# Nanobody variants against a GP-PDE domain-containing protein

The target is a GP-PDE domain-containing protein: MTERIRHPYLDHPGPIAFAHRGGTANGLENTARQFRRAVEAGYRYIETDVHTTRDGRLVAFHDATLDRVTDGTGRIADLPWRDVARARVAGEEPVPLFEELLETFPEVRWNVDVKAEAALLPFLDLVGRTGSWDRICLGSFSEARVVRAQRLAGPRLATSYGTRGC

The starting nanobody, numbered sequentially along its chain, is our first reference: QVQLQESGGGLVQPGGSLRLSCAASGFTSSIQVMYWVRQAPGEGREWVSVIFEASGSTYYADSVKGRFTIARDNVKNTLYLLMDSLKSDDTAVYYCAAVEVDVDLDTATEHWGQGTQVTVSS

Every structure and effect described here comes from computational prediction rather than measurement.

## S55Y/S57R

In the binder's CDR2 loop, S55 and S57 both hydrogen-bond to D125 on a target helix. Is binding gained or reduced with S55Y/S57R?

Prediction: Reduced. Y55 lies against target P122 and D125, while R57 forms a salt bridge with D125 but sits near target R129. Lost hydrogen bonds and repulsion between the arginines may outweigh the bridge.

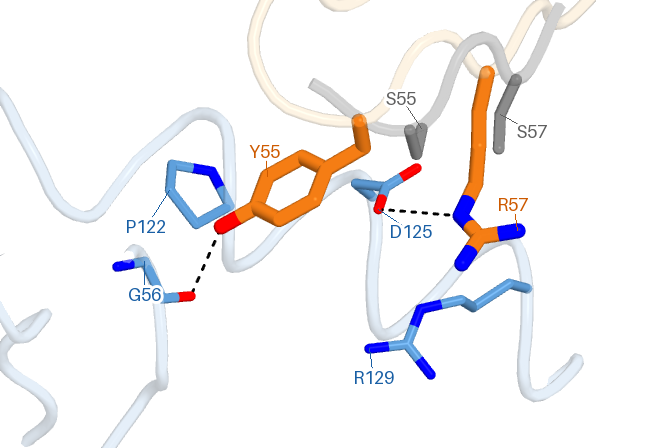
S55Y/S57R with target G56, P122, D125 and R129, showing old side chains in gray, new ones in orange and target residues in blue. Here and below, any dashes link polar atoms that lie close in one sampled model; the text counts only contacts that most of the models share.

## Y59L/E110R

Y59 in CDR2 hydrogen-bonds to target D125 and the R129 backbone, and touches G128. E110 in CDR3 rests against target R148 and pairs with R151. Does Y59L/E110R make the binder stick better?

Prediction: No, modelled binding is far worse. No reliable pose emerges, but leucine cannot make tyrosine's hydrogen bonds, and arginine would face positive charges.

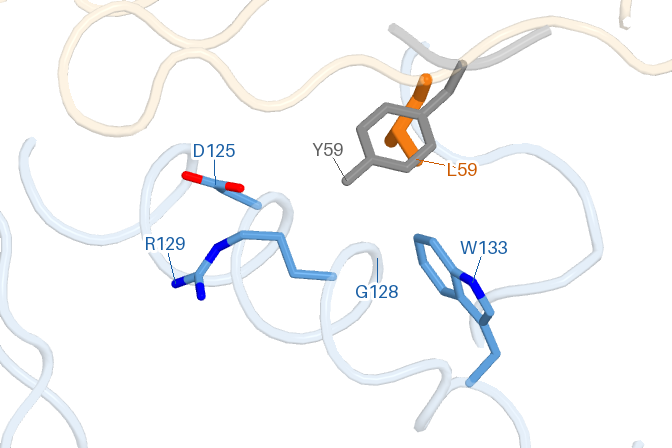
Y59L with target D125, G128, R129 and W133.

## F52K/E110D

F52 in CDR2 covers target L121, L124 and D125, while binder E110 meets target R148 and R151. Is F52K/E110D a good or bad idea for binding?

Prediction: A bad idea; expected binding drops sharply. The binder's placement is uncertain. Burying lysine against leucines is plausibly costly, though this pair does not separate the two changes.

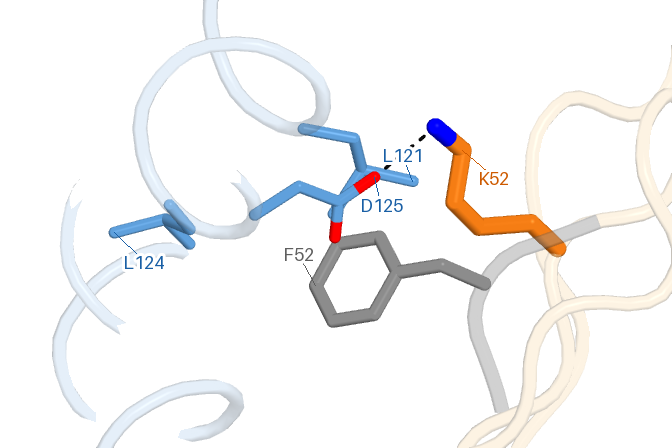
F52K with target L121, L124 and D125.

## S57N/T107K

Binder S57 hydrogen-bonds to target D125, and T107 in CDR3 only grazes target E117. Would you keep S57N/T107K or drop it?

Prediction: Keep it; computed binding improves, and this becomes the reference. N57 retains the bond, and K107 remains peripheral. Binder V33 gains contact with target L152, and binder D106 with target E117. The fit may be closer, but neither change can claim the credit alone.

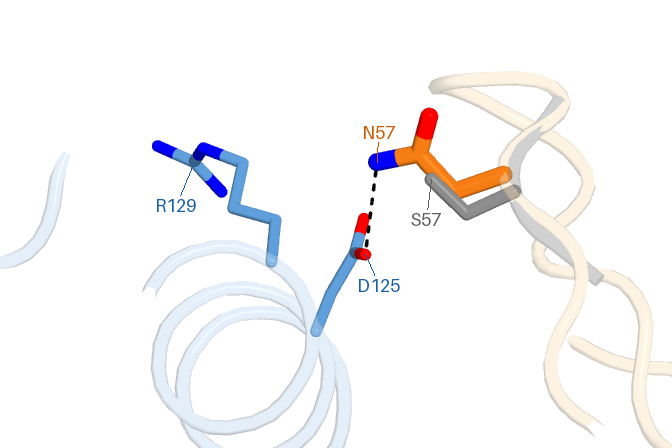
S57N with target D125 and R129.

## D106V

D106 in CDR3 nestles against target A116 and E117, hydrogen-bonding to the latter's backbone. Does D106V raise or lower binding?

Prediction: It lowers modelled binding greatly, leaving no dependable pose. Valine's side chain cannot hydrogen-bond, so an anchor is probably lost.

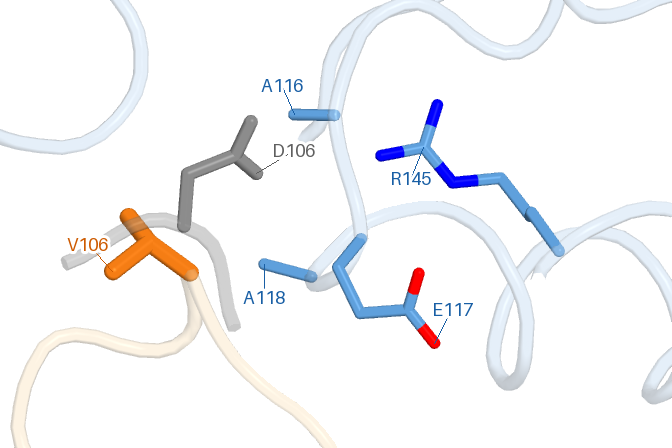
D106V with target A116, E117, A118 and R145.

## A108D

A108 in CDR3 sits against target E117. In your view, does A108D help the binder hold on?

Prediction: No, expected binding is much weaker. The new contacts are uncertain, but a larger, negative side chain beside a glutamate could bring both crowding and repulsion.

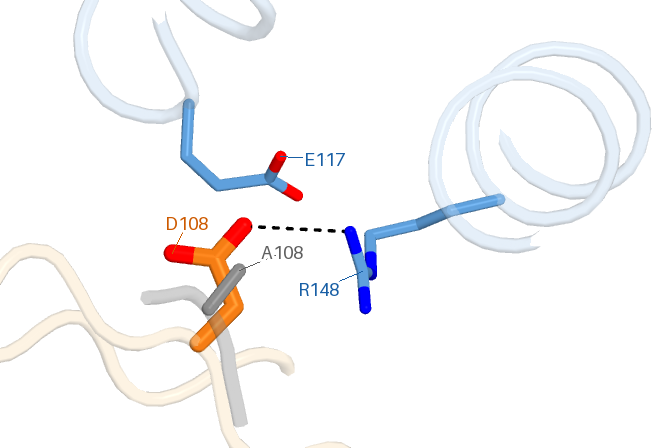
A108D with target E117 and R148.

## Q32I/V99N

Q32 in CDR1 and V99 in CDR3 both touch target L121, and V99 also meets target R148. Good idea or bad: Q32I/V99N?

Prediction: Bad; computed binding falls steeply. I32 has no stable contact, N99 only brushes R148, and binder Y35 loses a hydrogen bond to target R151. Reduced packing around L121 is a likely cause, through either change or both.

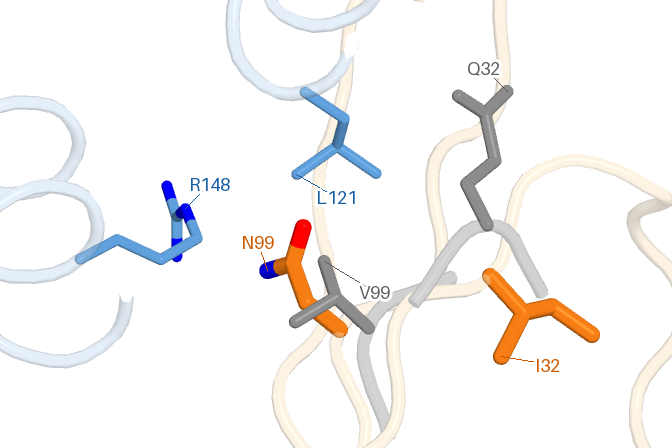
Q32I/V99N with target L121 and R148.

## N57S/K107I

Binder N57 hydrogen-bonds to target D125, while binder K107 skims target E117. Should we keep N57S/K107I?

Prediction: Drop it; modelled binding suffers. Both positions keep similar contacts, which leaves the result locally unexplained. Elsewhere, binder E110 loses its packing and salt bridge with target R148, which may contribute.

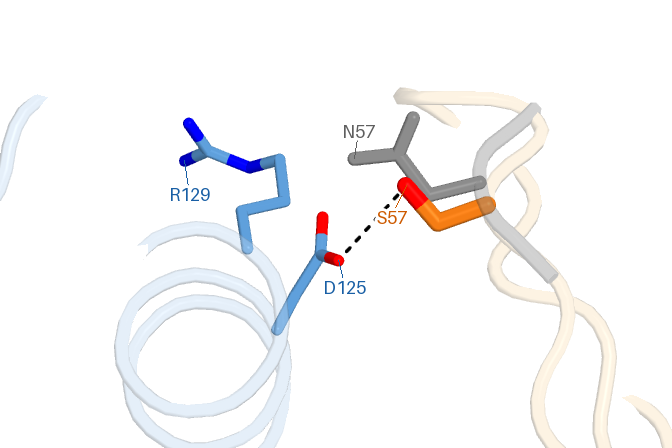
N57S with target D125 and R129.

## S55N/V101R

Binder S55 hydrogen-bonds to target D125, and V101 in CDR3 leans on target E117 and A118. Is binding gained or lost with S55N/V101R?

Prediction: Lost, by a wide margin, with no trustworthy pose. Arginine may be too bulky here despite the nearby glutamate, although S55N could share the blame.

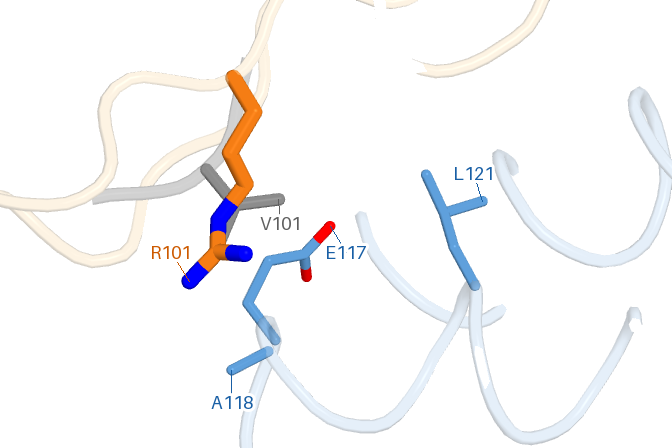
V101R with target E117, A118 and L121.

## S55T

Binder S55 offers its hydroxyl to target D125. Does S55T, which adds a methyl group, make the binder stick better?

Prediction: No, expected binding stays roughly where it was, and the reference keeps serine. T55 preserves the hydrogen bond, probably explaining the tolerance, though binder Y35 loses its bond to target R151.

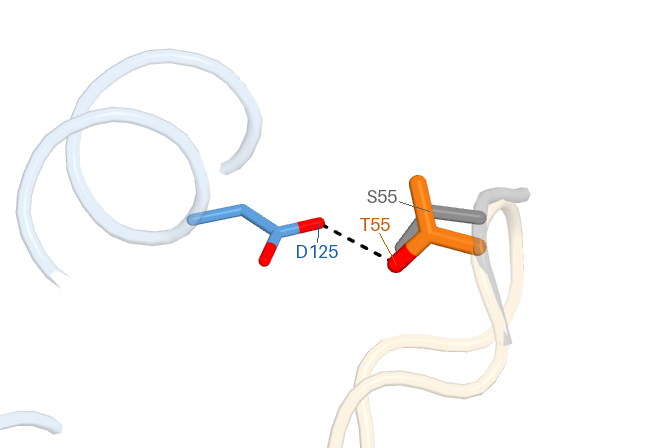
S55T with target D125.

## V33L/F52W

V33 in CDR1 touches target L121 and L152, while binder F52 covers target L121, L124 and D125. Is enlarging both with V33L/F52W a good idea?

Prediction: No; computed binding drops heavily, and the binder cannot be placed reliably. Both side chains remain hydrophobic, which suggests that at least one is too large.

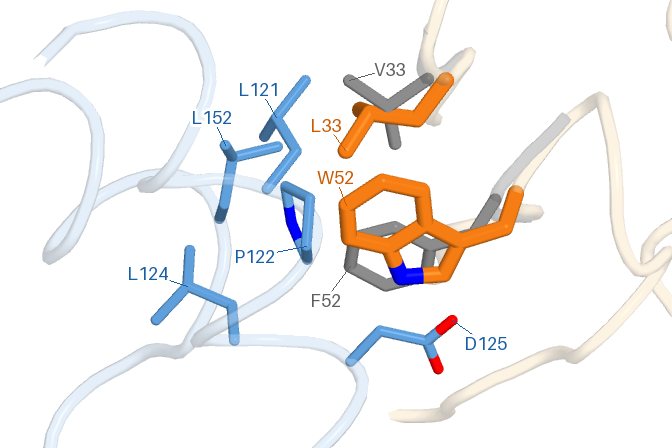
V33L/F52W overlaid on the reference pose, with target L121, P122, L124, D125 and L152.

## Y59F

Binder Y59 rests on target G128 and hydrogen-bonds to the D125 side chain and the backbones of D125 and R129. Would you keep Y59F or drop it?

Prediction: Drop it; modelled binding weakens. The ring still meets G128, but those bonds vanish, as does the one from binder Y35 to target R151. Since only the hydroxyl is removed, its bonding appears to matter.

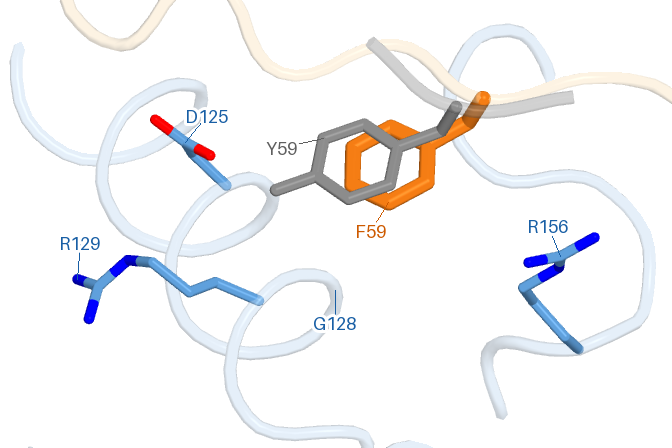
Y59F with target D125, G128, R129 and R156.

## F52R

Binder F52 lays its ring across target L121, L124 and D125. Does binding rise or fall with F52R?

Prediction: It falls a long way, and no convincing pose is found. Arginine could in principle pair with D125, but the leucines seem to need a nonpolar partner, consistent with the F52K/E110D result.

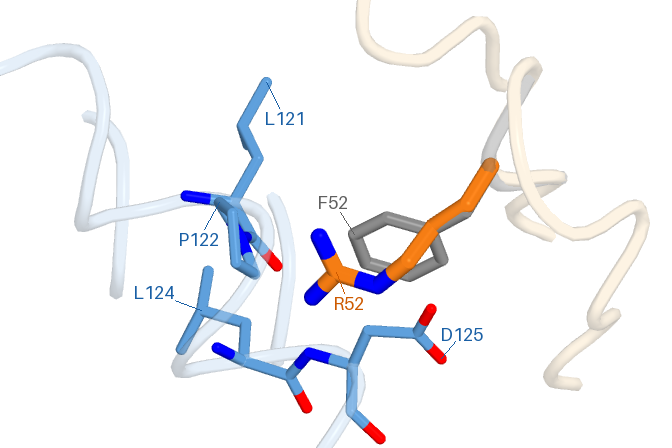
F52R overlaid on the reference pose, with target L121, P122, L124 and D125.

## V101E/E110Y

Binder V101 contacts target E117 and A118, and binder E110 forms salt bridges with target R148 and R151. Do you expect V101E/E110Y to tighten binding?

Prediction: No, computed binding is far poorer, and the pose is unresolved. Glutamate at 101 may repel E117, while tyrosine at 110 gives up the charge that suits the arginines.

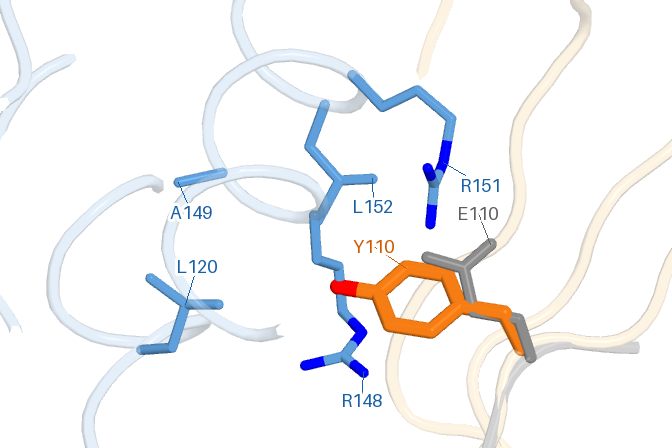
E110Y overlaid on the reference pose, with target L120, R148, A149, R151 and L152.

## V33A/E110D

Binder V33 touches target L121 and L152, and binder E110 pairs with target R148 and R151. Is shortening both with V33A/E110D a good or bad idea?

Prediction: A good idea; expected affinity rises, and this becomes the reference. A33 still touches L121, D110 keeps both salt bridges, and binder V99 now reaches L152. Shorter side chains may let the surfaces settle closer, though neither change is isolated. Aspartate's acceptability here points to lysine as the likelier problem in F52K/E110D.

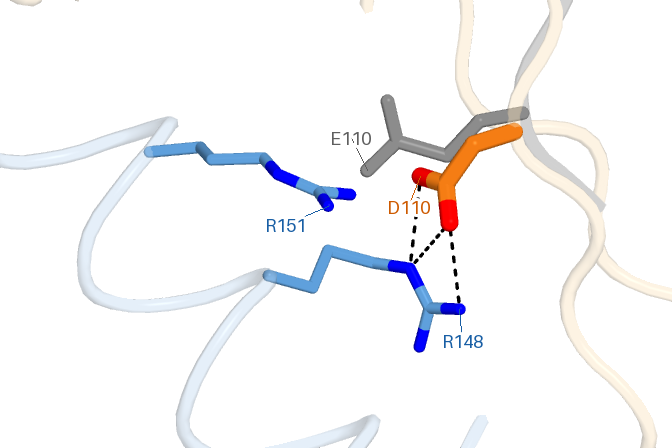
E110D with target R148 and R151.

## E53F

E53 in CDR2 makes no lasting contact with the target. Would you keep E53F?

Prediction: Keep it; modelled binding improves, making this the reference. F53 has no stable target contact either, and binder Q32 loses its contact with target L121. The contacts do not explain the gain.

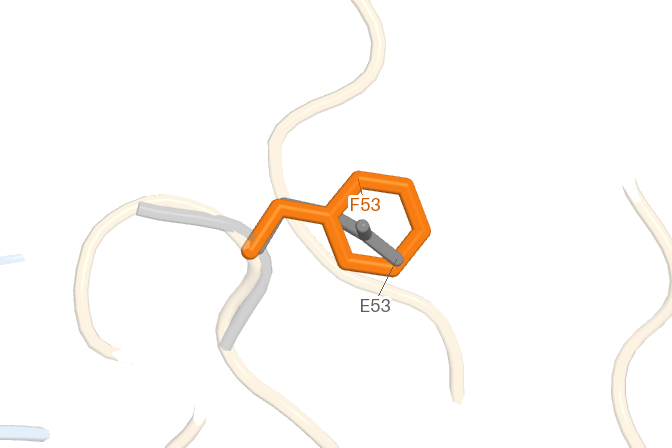
E53F, with no target residue near enough to be drawn.

## What this target wants from a binder

The best design carries V33A/E53F/S57N/T107K/E110D and is predicted to bind far better than the start, with a confidently modelled interface: QVQLQESGGGLVQPGGSLRLSCAASGFTSSIQAMYWVRQAPGEGREWVSVIFFASGNTYYADSVKGRFTIARDNVKNTLYLLMDSLKSDDTAVYYCAAVEVDVDLDKATDHWGQGTQVTVSS

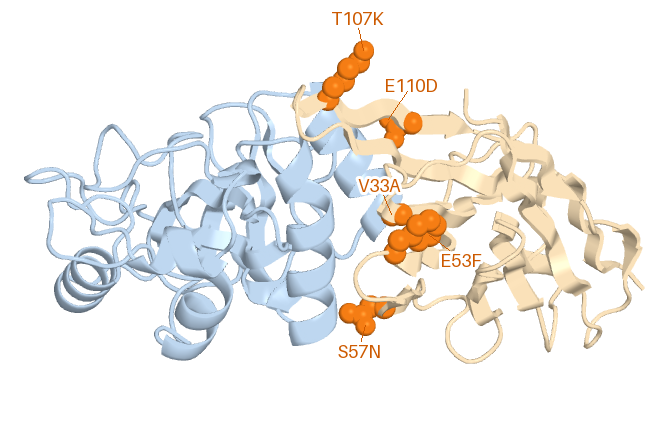
The final complex, with the target in pale blue, the binder in pale orange and side chains that differ from the start as orange spheres.

The predictions favor nonpolar side chains of fitting size over target A118, L121, L124 and L152: on the binder, phenylalanine at 52, a small residue at 33 and valines at 99 and 101. Binder Y35 and W47 extend this packing around target L152.

Around target D125, they favor neutral hydrogen-bond donors: serine or threonine at binder position 55, asparagine at 57 and tyrosine at 59. They also favor binder D106 against the target E117 backbone, and an acidic residue at 110 facing target R148 and R151. Binder F53 and K107 belong to the best design without a clear contact role.

The predictions argue against positive charge at binder position 52, added bulk at 33 and 52 together, aspartate at 108, and removing the hydrogen-bonding groups at 59 or 106. Charge at 101, a polar residue at 99 and loss of the acid at 110 also look unfavorable, though that evidence comes only from paired changes.